Designing a minibinder against a putative addiction module antidote protein

The most distinctive residue at this site is a helical phenylalanine, an oily ring with a lysine next door and an aspartate just before that in a loop. It belongs to the target, a putative addiction module antidote protein from Hyphomicrobiales.

Target sequence: MTIKTIPYDPADDLTDEQDQVEFLAEAFASGDQKFIAAALGAVARARGMSMIAEKAGVTRPALYKALSEAGDPQLSTLLGVVHALGLRLAVEPLAHSAE

Starting binder, 74 residues: ESERERQIRIIKELIRIAERNGKTLHAKLLKKLLERIENDPNYKIKPISEGSTFRYMMEHDFGDDPDFKKLLKQ

That phenylalanine is target Phe35. Every structure here, and every gain, loss or tie, is a computed estimate and not a measurement. Each variant is built on the best design so far, called the parent, and edits always refer to the binder. The starting design has no reliably predicted placement on the target.

1. When K28H is introduced into helix 2 of the parent, predicted binding is weakened. An imidazole that is mostly neutral replaces a long, positively charged lysine. Losing that charge could matter against an acidic target, but neither design is placed reliably enough to identify a lost contact. Binder Lys28 stays.

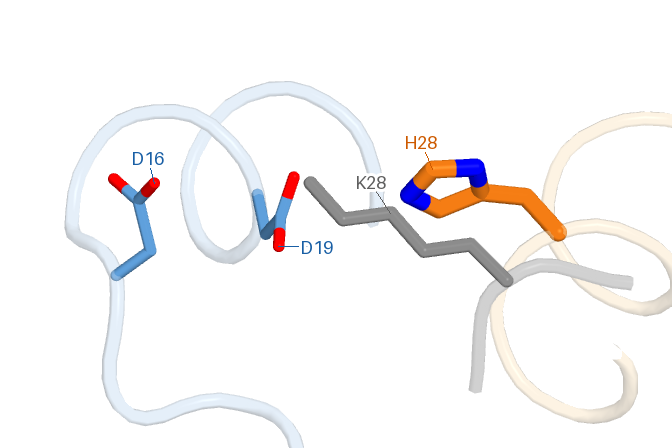
K28H near target Asp16 and Asp19, with the old side chain gray, the new one orange and target residues blue. The close-ups each come from a single predicted structure, whose polar contacts are dashed; only those that persist from model to model count as bonds in the text.

2. Once R36E and I48A are in the sequence, affinity is expected to be about the same. The first edit reverses a charge on helix 2, and the second trims a loop side chain to a methyl group. With the binding mode uncertain before and after, the tie says little about either position. Neither edit is kept.

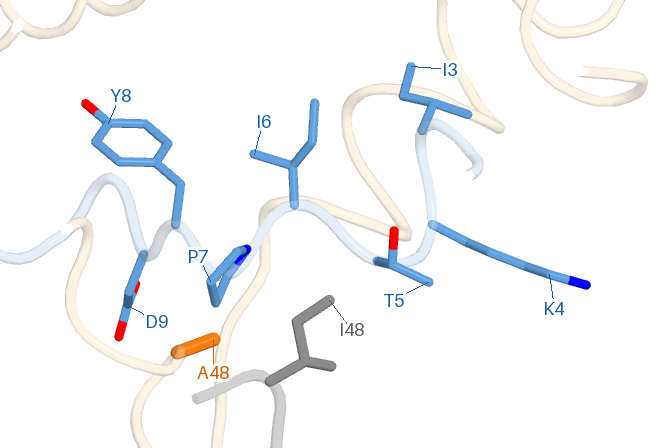
I48A with the target stretch from Ile3 to Asp9.

3. If L14P and S52A were made, modelled binding would probably be compromised. Proline in helix 1 removes a backbone hydrogen bond donor and may disturb the fold, while S52A takes a hydroxyl from a loop. There are no dependable contacts to read, and the two effects cannot be separated. The parent stands.

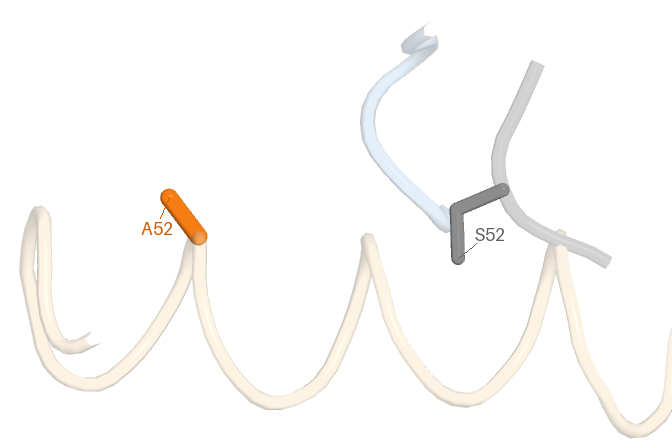
S52A, with the old binder laid onto the new pose and no target residue close enough to draw.

4. Next to the parent, the L14K variant is predicted to bind worse. Its placement is again uncertain. Both variants that replace binder Leu14 lose ground, which would fit a leucine that helps hold helix 1 against the rest of the binder, although that is only an inference. Leucine stays.

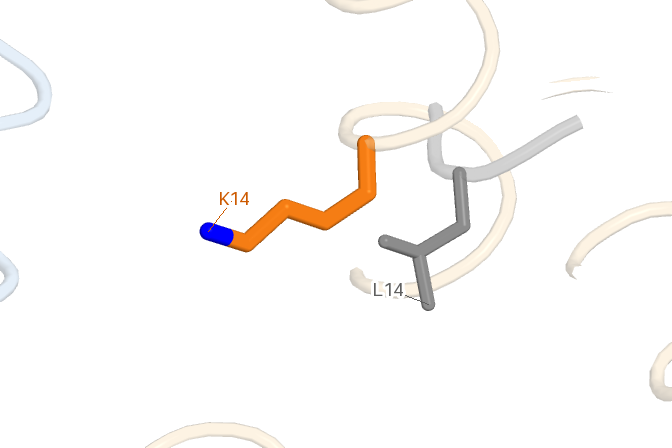
L14K, with the old binder overlaid on the new pose and no target residue near enough to show.

5. Applied to the parent, L33I with D61L favors predicted binding. A defined complex now emerges: binder Ile33, on helix 2, rests against target Tyr8, and binder Leu61, on helix 3, meets target Glu26. Removing an aspartate near a glutamate plausibly relieves repulsion, and isoleucine's branching may suit the tyrosine ring. Either edit could be responsible, and both are carried forward.

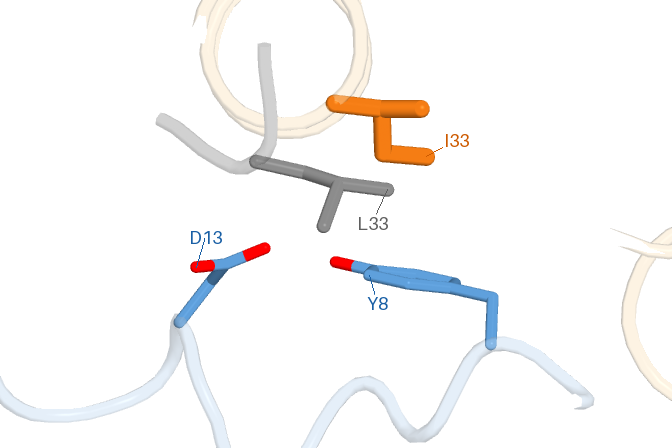
L33I beside target Tyr8 and Asp13.

6. By the model's reckoning, the variant with R36K and I45Y binds about as well as the parent. On helix 2, lysine preserves the salt bridge that arginine makes with target Asp13. In the loop, isoleucine only grazes target Thr5, Ile6 and Tyr8, whereas tyrosine lies against the latter two. Binder Met57 also reaches target Ala39. The extra contact brings no evident benefit, and the parent is retained.

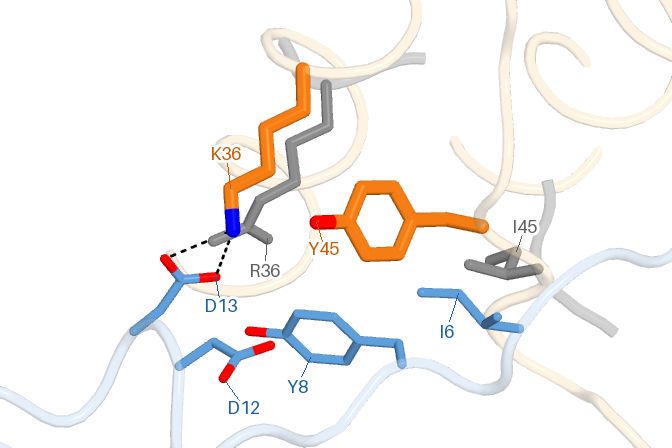
R36K and I45Y with target Ile6, Tyr8, Asp12 and Asp13.

7. When Y56T is introduced, computed binding is left essentially unchanged. Binder Tyr56, on helix 3, hydrogen bonds to target Asp32 and lies against Asp32, Lys34 and Phe35. The smaller threonine keeps only the contact with target Lys34, so the tyrosine's other interactions seem to add little net value in this parent. The edit is not adopted.

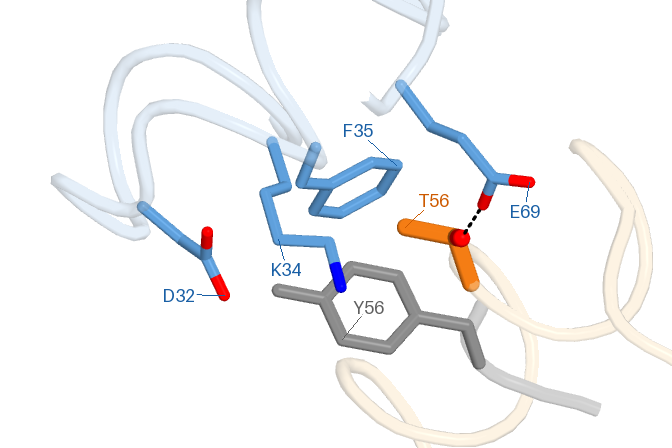
Y56T among target Asp32, Lys34, Phe35 and Glu69.

8. Once K28Q is in the sequence, predicted affinity is lower. Binder Lys28 forms a salt bridge from helix 2 to target Asp19, and with glutamine the complex can no longer be placed reliably. Glutamine is polar but uncharged. Since histidine also fares worse here, the positive charge is probably what counts, and lysine stays.

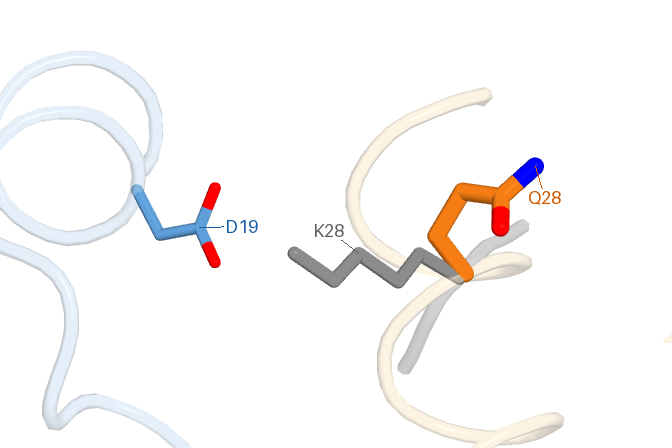
K28Q opposite target Asp19.

9. If H26F and K46L were made, modelled binding would probably be greatly improved. On helix 2, binder His26 leans on target Glu26, whereas phenylalanine meets target Phe23 and Phe35, a natural pairing of nonpolar rings. In the loop, binder Lys46 only brushes target Thr5 and Ile6; leucine sits against Thr5 and makes a main-chain hydrogen bond with the backbone of Ile6. The binder also shifts, bringing its Ile45 onto target Ile6 and its Met57 onto target Ala38, while its Leu29 leaves target Phe23. The gain belongs to the pair, and both edits enter the parent.

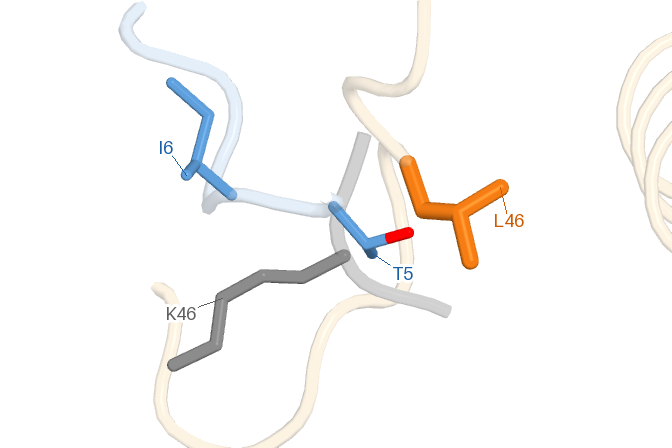
K46L by target Thr5 and Ile6, with the old binder laid onto the new pose.

10. Next to the parent, the variant with K23T and F26M is predicted to bind far worse. Binder Lys23, in a loop, lies along target Glu26 and forms a salt bridge with it, while binder Phe26 touches target Phe23 and Phe35. Neither replacement holds a steady contact, and the backbone hydrogen bond from binder Lys44 to target Ile6 goes too. Threonine lacks lysine's reach and charge, and flexible methionine may be a poor substitute for a flat ring. Both edits are dropped.

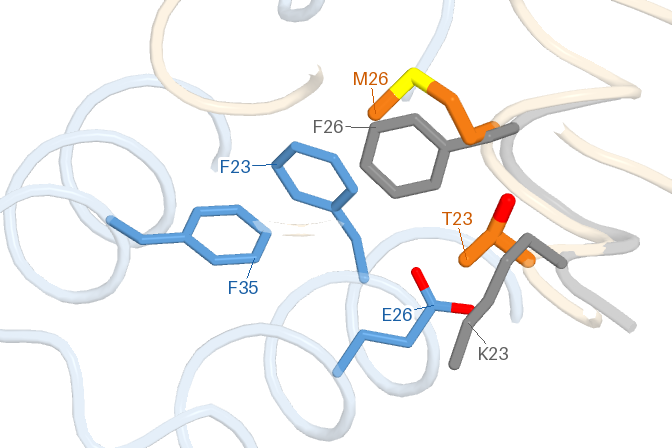
F26M and K23T with target Phe23, Glu26 and Phe35.

11. Applied to the parent, L25I with A27V is computed to favor binding. Both lie on helix 2. Isoleucine touches target Asp19, Glu22 and Phe23 just as leucine does, and position 27 has no lasting target contact either way. The gains appear further along: binder Leu29 meets target Leu14 and Phe23, and binder Lys32 hydrogen bonds to the backbone of target Asp13. The beta-branched side chains may seat the helix a little differently. Both are kept.

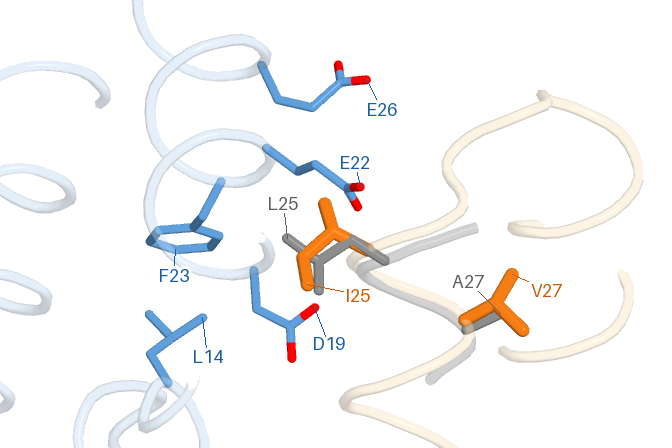
L25I and A27V with target Leu14, Asp19, Glu22, Phe23 and Glu26.

12. By the model's reckoning, the variant with I25M and F54Y is a much weaker binder than the parent. Methionine keeps isoleucine's partners and adds target Glu26, which now hydrogen bonds to the binder backbone at positions 24 and 25. On helix 3, tyrosine covers target Tyr8 and Pro10 as phenylalanine does. Binder Ser52 and Tyr56 gain contacts, but binder Lys23 loses its packing and salt bridge with target Glu26, and binder Lys28 stops packing against target Asp19. That may be a poor exchange, though the added hydroxyl could also carry a cost. The parent stands.

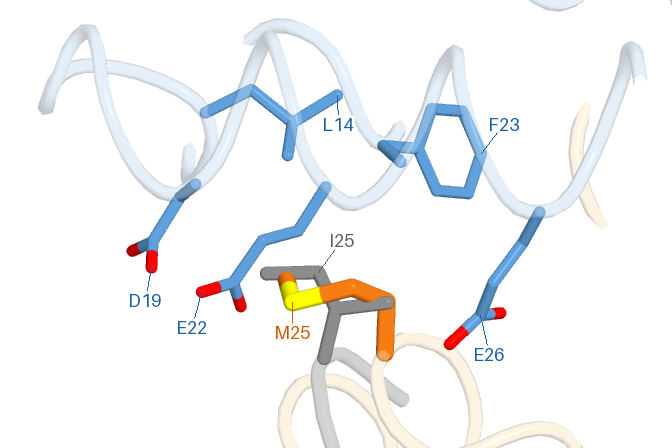
I25M amid target Leu14, Asp19, Glu22, Phe23 and Glu26.

13. When L61N is introduced, predicted binding is sharply weakened. In this parent, binder Leu61 rests on target Phe35. Asparagine still touches the ring, but presumably pays for taking a polar amide out of water to do so. Binder Lys28 gains a salt bridge to target Glu22 while losing packing on Asp19, and binder Lys23 and Met57 lose packing on target Glu26 and Ala39, respectively. This single edit is good evidence for a nonpolar side chain here, and leucine stays.

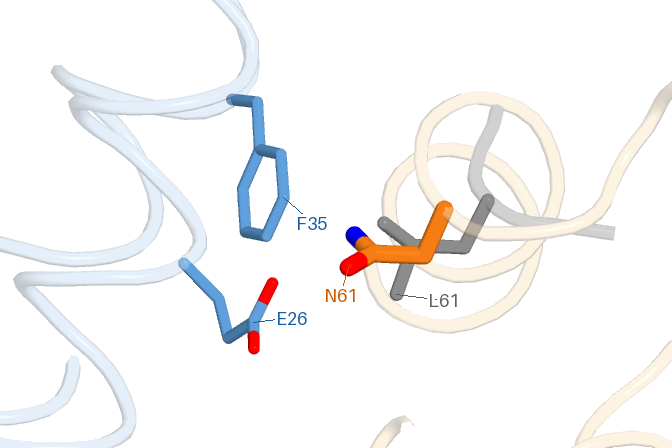
L61N near target Glu26 and Phe35.

14. Once I25N and F54L are in the sequence, affinity is expected to be far lower. The parent's Ile25 lies against target Asp19, Glu22 and Phe23, and its Phe54 against target Tyr8 and Pro10, but the variant has no trustworthy placement. Making one contact polar while removing the ring from another may loosen two parts of the interface at once. Neither edit is kept.

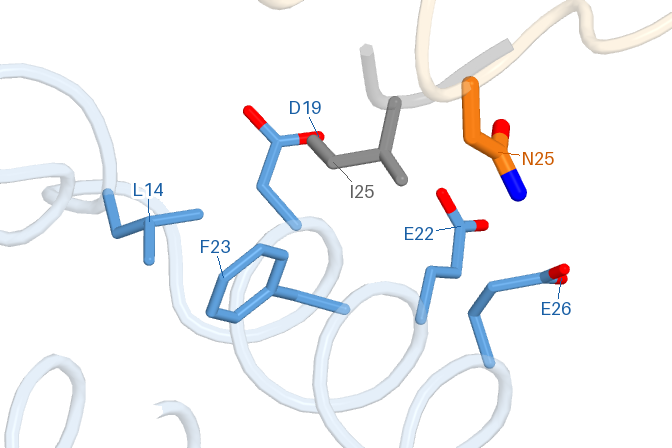
I25N with target Leu14, Asp19, Glu22, Phe23 and Glu26.

15. If F26N and H60R were made, modelled binding would probably be severely compromised. Asparagine gives up the contacts with target Phe23 and Phe35. On helix 3, arginine keeps histidine's contacts with target Asp32 and Phe35 and adds a salt bridge to Asp32. Binder Tyr56 and Met57 find new partners, but binder Lys23 and Lys28 lose packing, and binder Leu46 loses its backbone bond to target Tyr8. The missing ring is a likely cause, as in the F26M variant, though neither isolates it. The parent is retained.

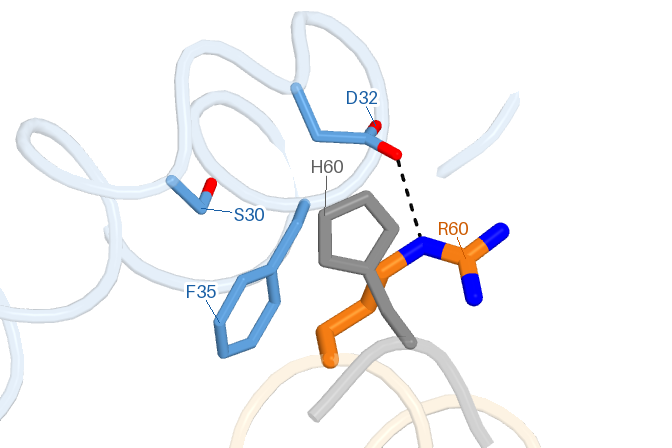
H60R beside target Ser30, Asp32 and Phe35.

16. Next to the parent, the variant with I25K and F26D is predicted to bind much worse. Neighboring nonpolar residues that both touch target Phe23 become charged, and no dependable complex remains. Burying charges against aromatic rings is generally costly, and the aspartate may also be repelled by target Glu22 and Glu26. Both edits are discarded.

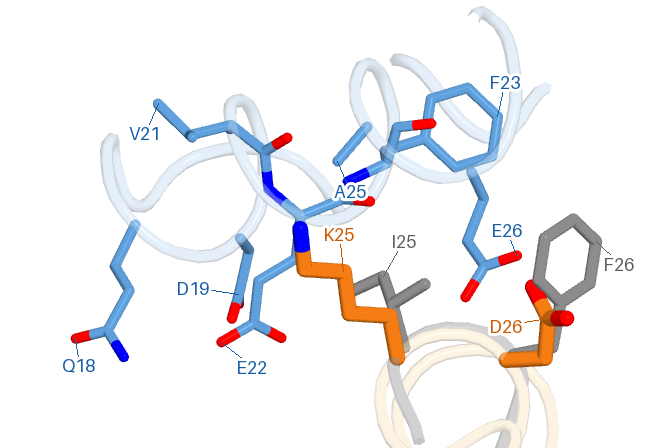
I25K and F26D laid onto the earlier design's pose, with target Gln18, Asp19, Val21, Glu22, Phe23, Ala25 and Glu26.

17. Applied to the parent, I25R strongly disfavors computed binding. Arginine still touches target Glu22 and forms a salt bridge with Glu26, but abandons Asp19 and Phe23. Packing is also lost between binder Lys23 and target Glu26, binder Phe26 and target Phe35, and binder Ser49 and target Pro7. Despite the surrounding acids, this position appears to need compact nonpolar bulk more than a complementary charge. Isoleucine stays.

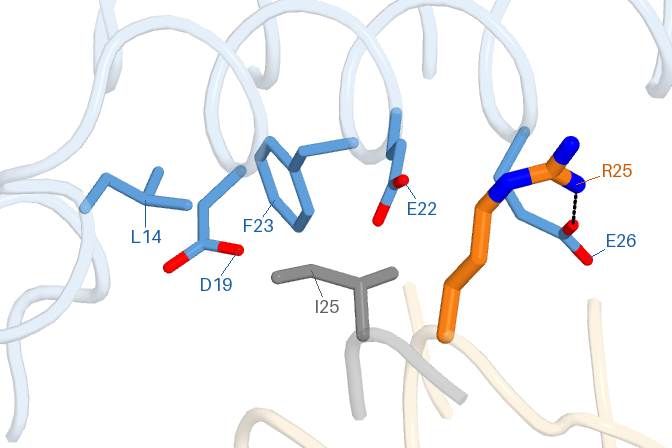
I25R among target Leu14, Asp19, Glu22, Phe23 and Glu26.

18. By the model's reckoning, the variant with Y56Q and L61R is a far weaker binder than the parent. Glutamine loses tyrosine's hold on target Asp32 and Phe35 and merely skims Lys34 and Glu69. Arginine leaves target Phe35 for Ala29, Ser30 and a salt bridge with Glu26. Binder Phe26 trades target Phe23 for Glu26, and binder Lys23 and Lys28 lose packing. Since Y56T is neutral in an earlier parent and L61N is costly alone, losing the leucine is the likelier cause. Neither edit is adopted.

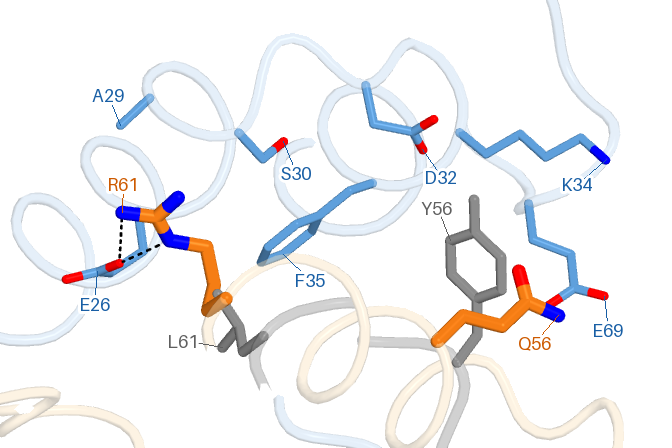
Y56Q and L61R with target Glu26, Ala29, Ser30, Asp32, Lys34, Phe35 and Glu69.

19. When H60V is introduced, predicted binding is improved. Valine touches target Asp32 and Phe35 just as histidine does, but its small nonpolar surface may suit the ring better. Elsewhere, binder Ile25 gains target Leu14, and binder Tyr56 exchanges target Phe35 for Glu69. The edit is kept.

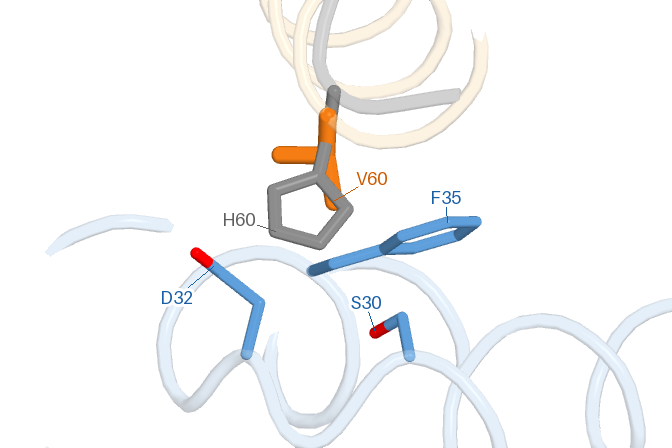
H60V next to target Ser30, Asp32 and Phe35.

The H60V variant is the best design overall, carrying L25I, H26F, A27V, L33I, K46L, H60V and D61L. It is predicted to bind far better than the start, with a confidently modelled interface.

Final binder: ESERERQIRIIKELIRIAERNGKTIFVKLLKKILERIENDPNYKILPISEGSTFRYMMEVLFGDDPDFKKLLKQ

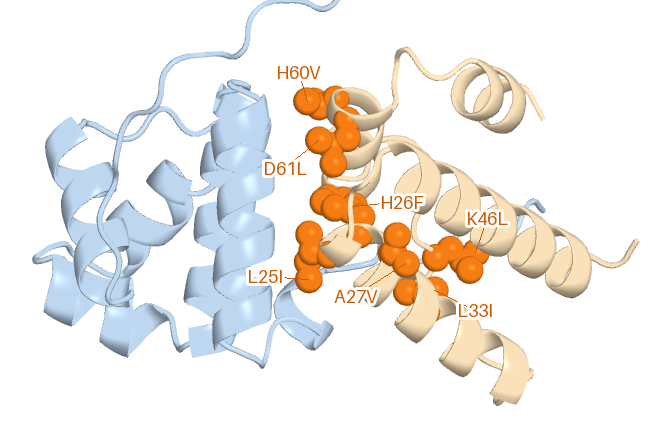
The whole final complex, with the target pale blue, the binder pale orange and side chains that differ from the start as orange spheres.

The predictions favor a nonpolar center around target Phe23 and Phe35. On the binder, that means a branched aliphatic residue at 25, phenylalanine at 26, valine at 60 and leucine at 61, supported by Leu29 and Met57. Single edits back the choices at 25, 60 and 61, while the case for 26 rests on paired edits. A second patch sets binder Ile33, Ile45 and Phe54 against target Tyr8, with binder Lys44 and Leu46 bonding to the target's N-terminal backbone.

Around the rim, the predictions favor positive side chains facing acids, most clearly binder Lys28 at target Asp19. Binder Lys23 pairs with target Glu26, and either arginine or lysine at binder position 36 serves target Asp13. What they disfavor is replacing binder Leu14 with proline or lysine, neutralizing binder Lys28, or putting polar or charged groups at binder positions 25, 26 and 61, even when a new salt bridge comes with the exchange.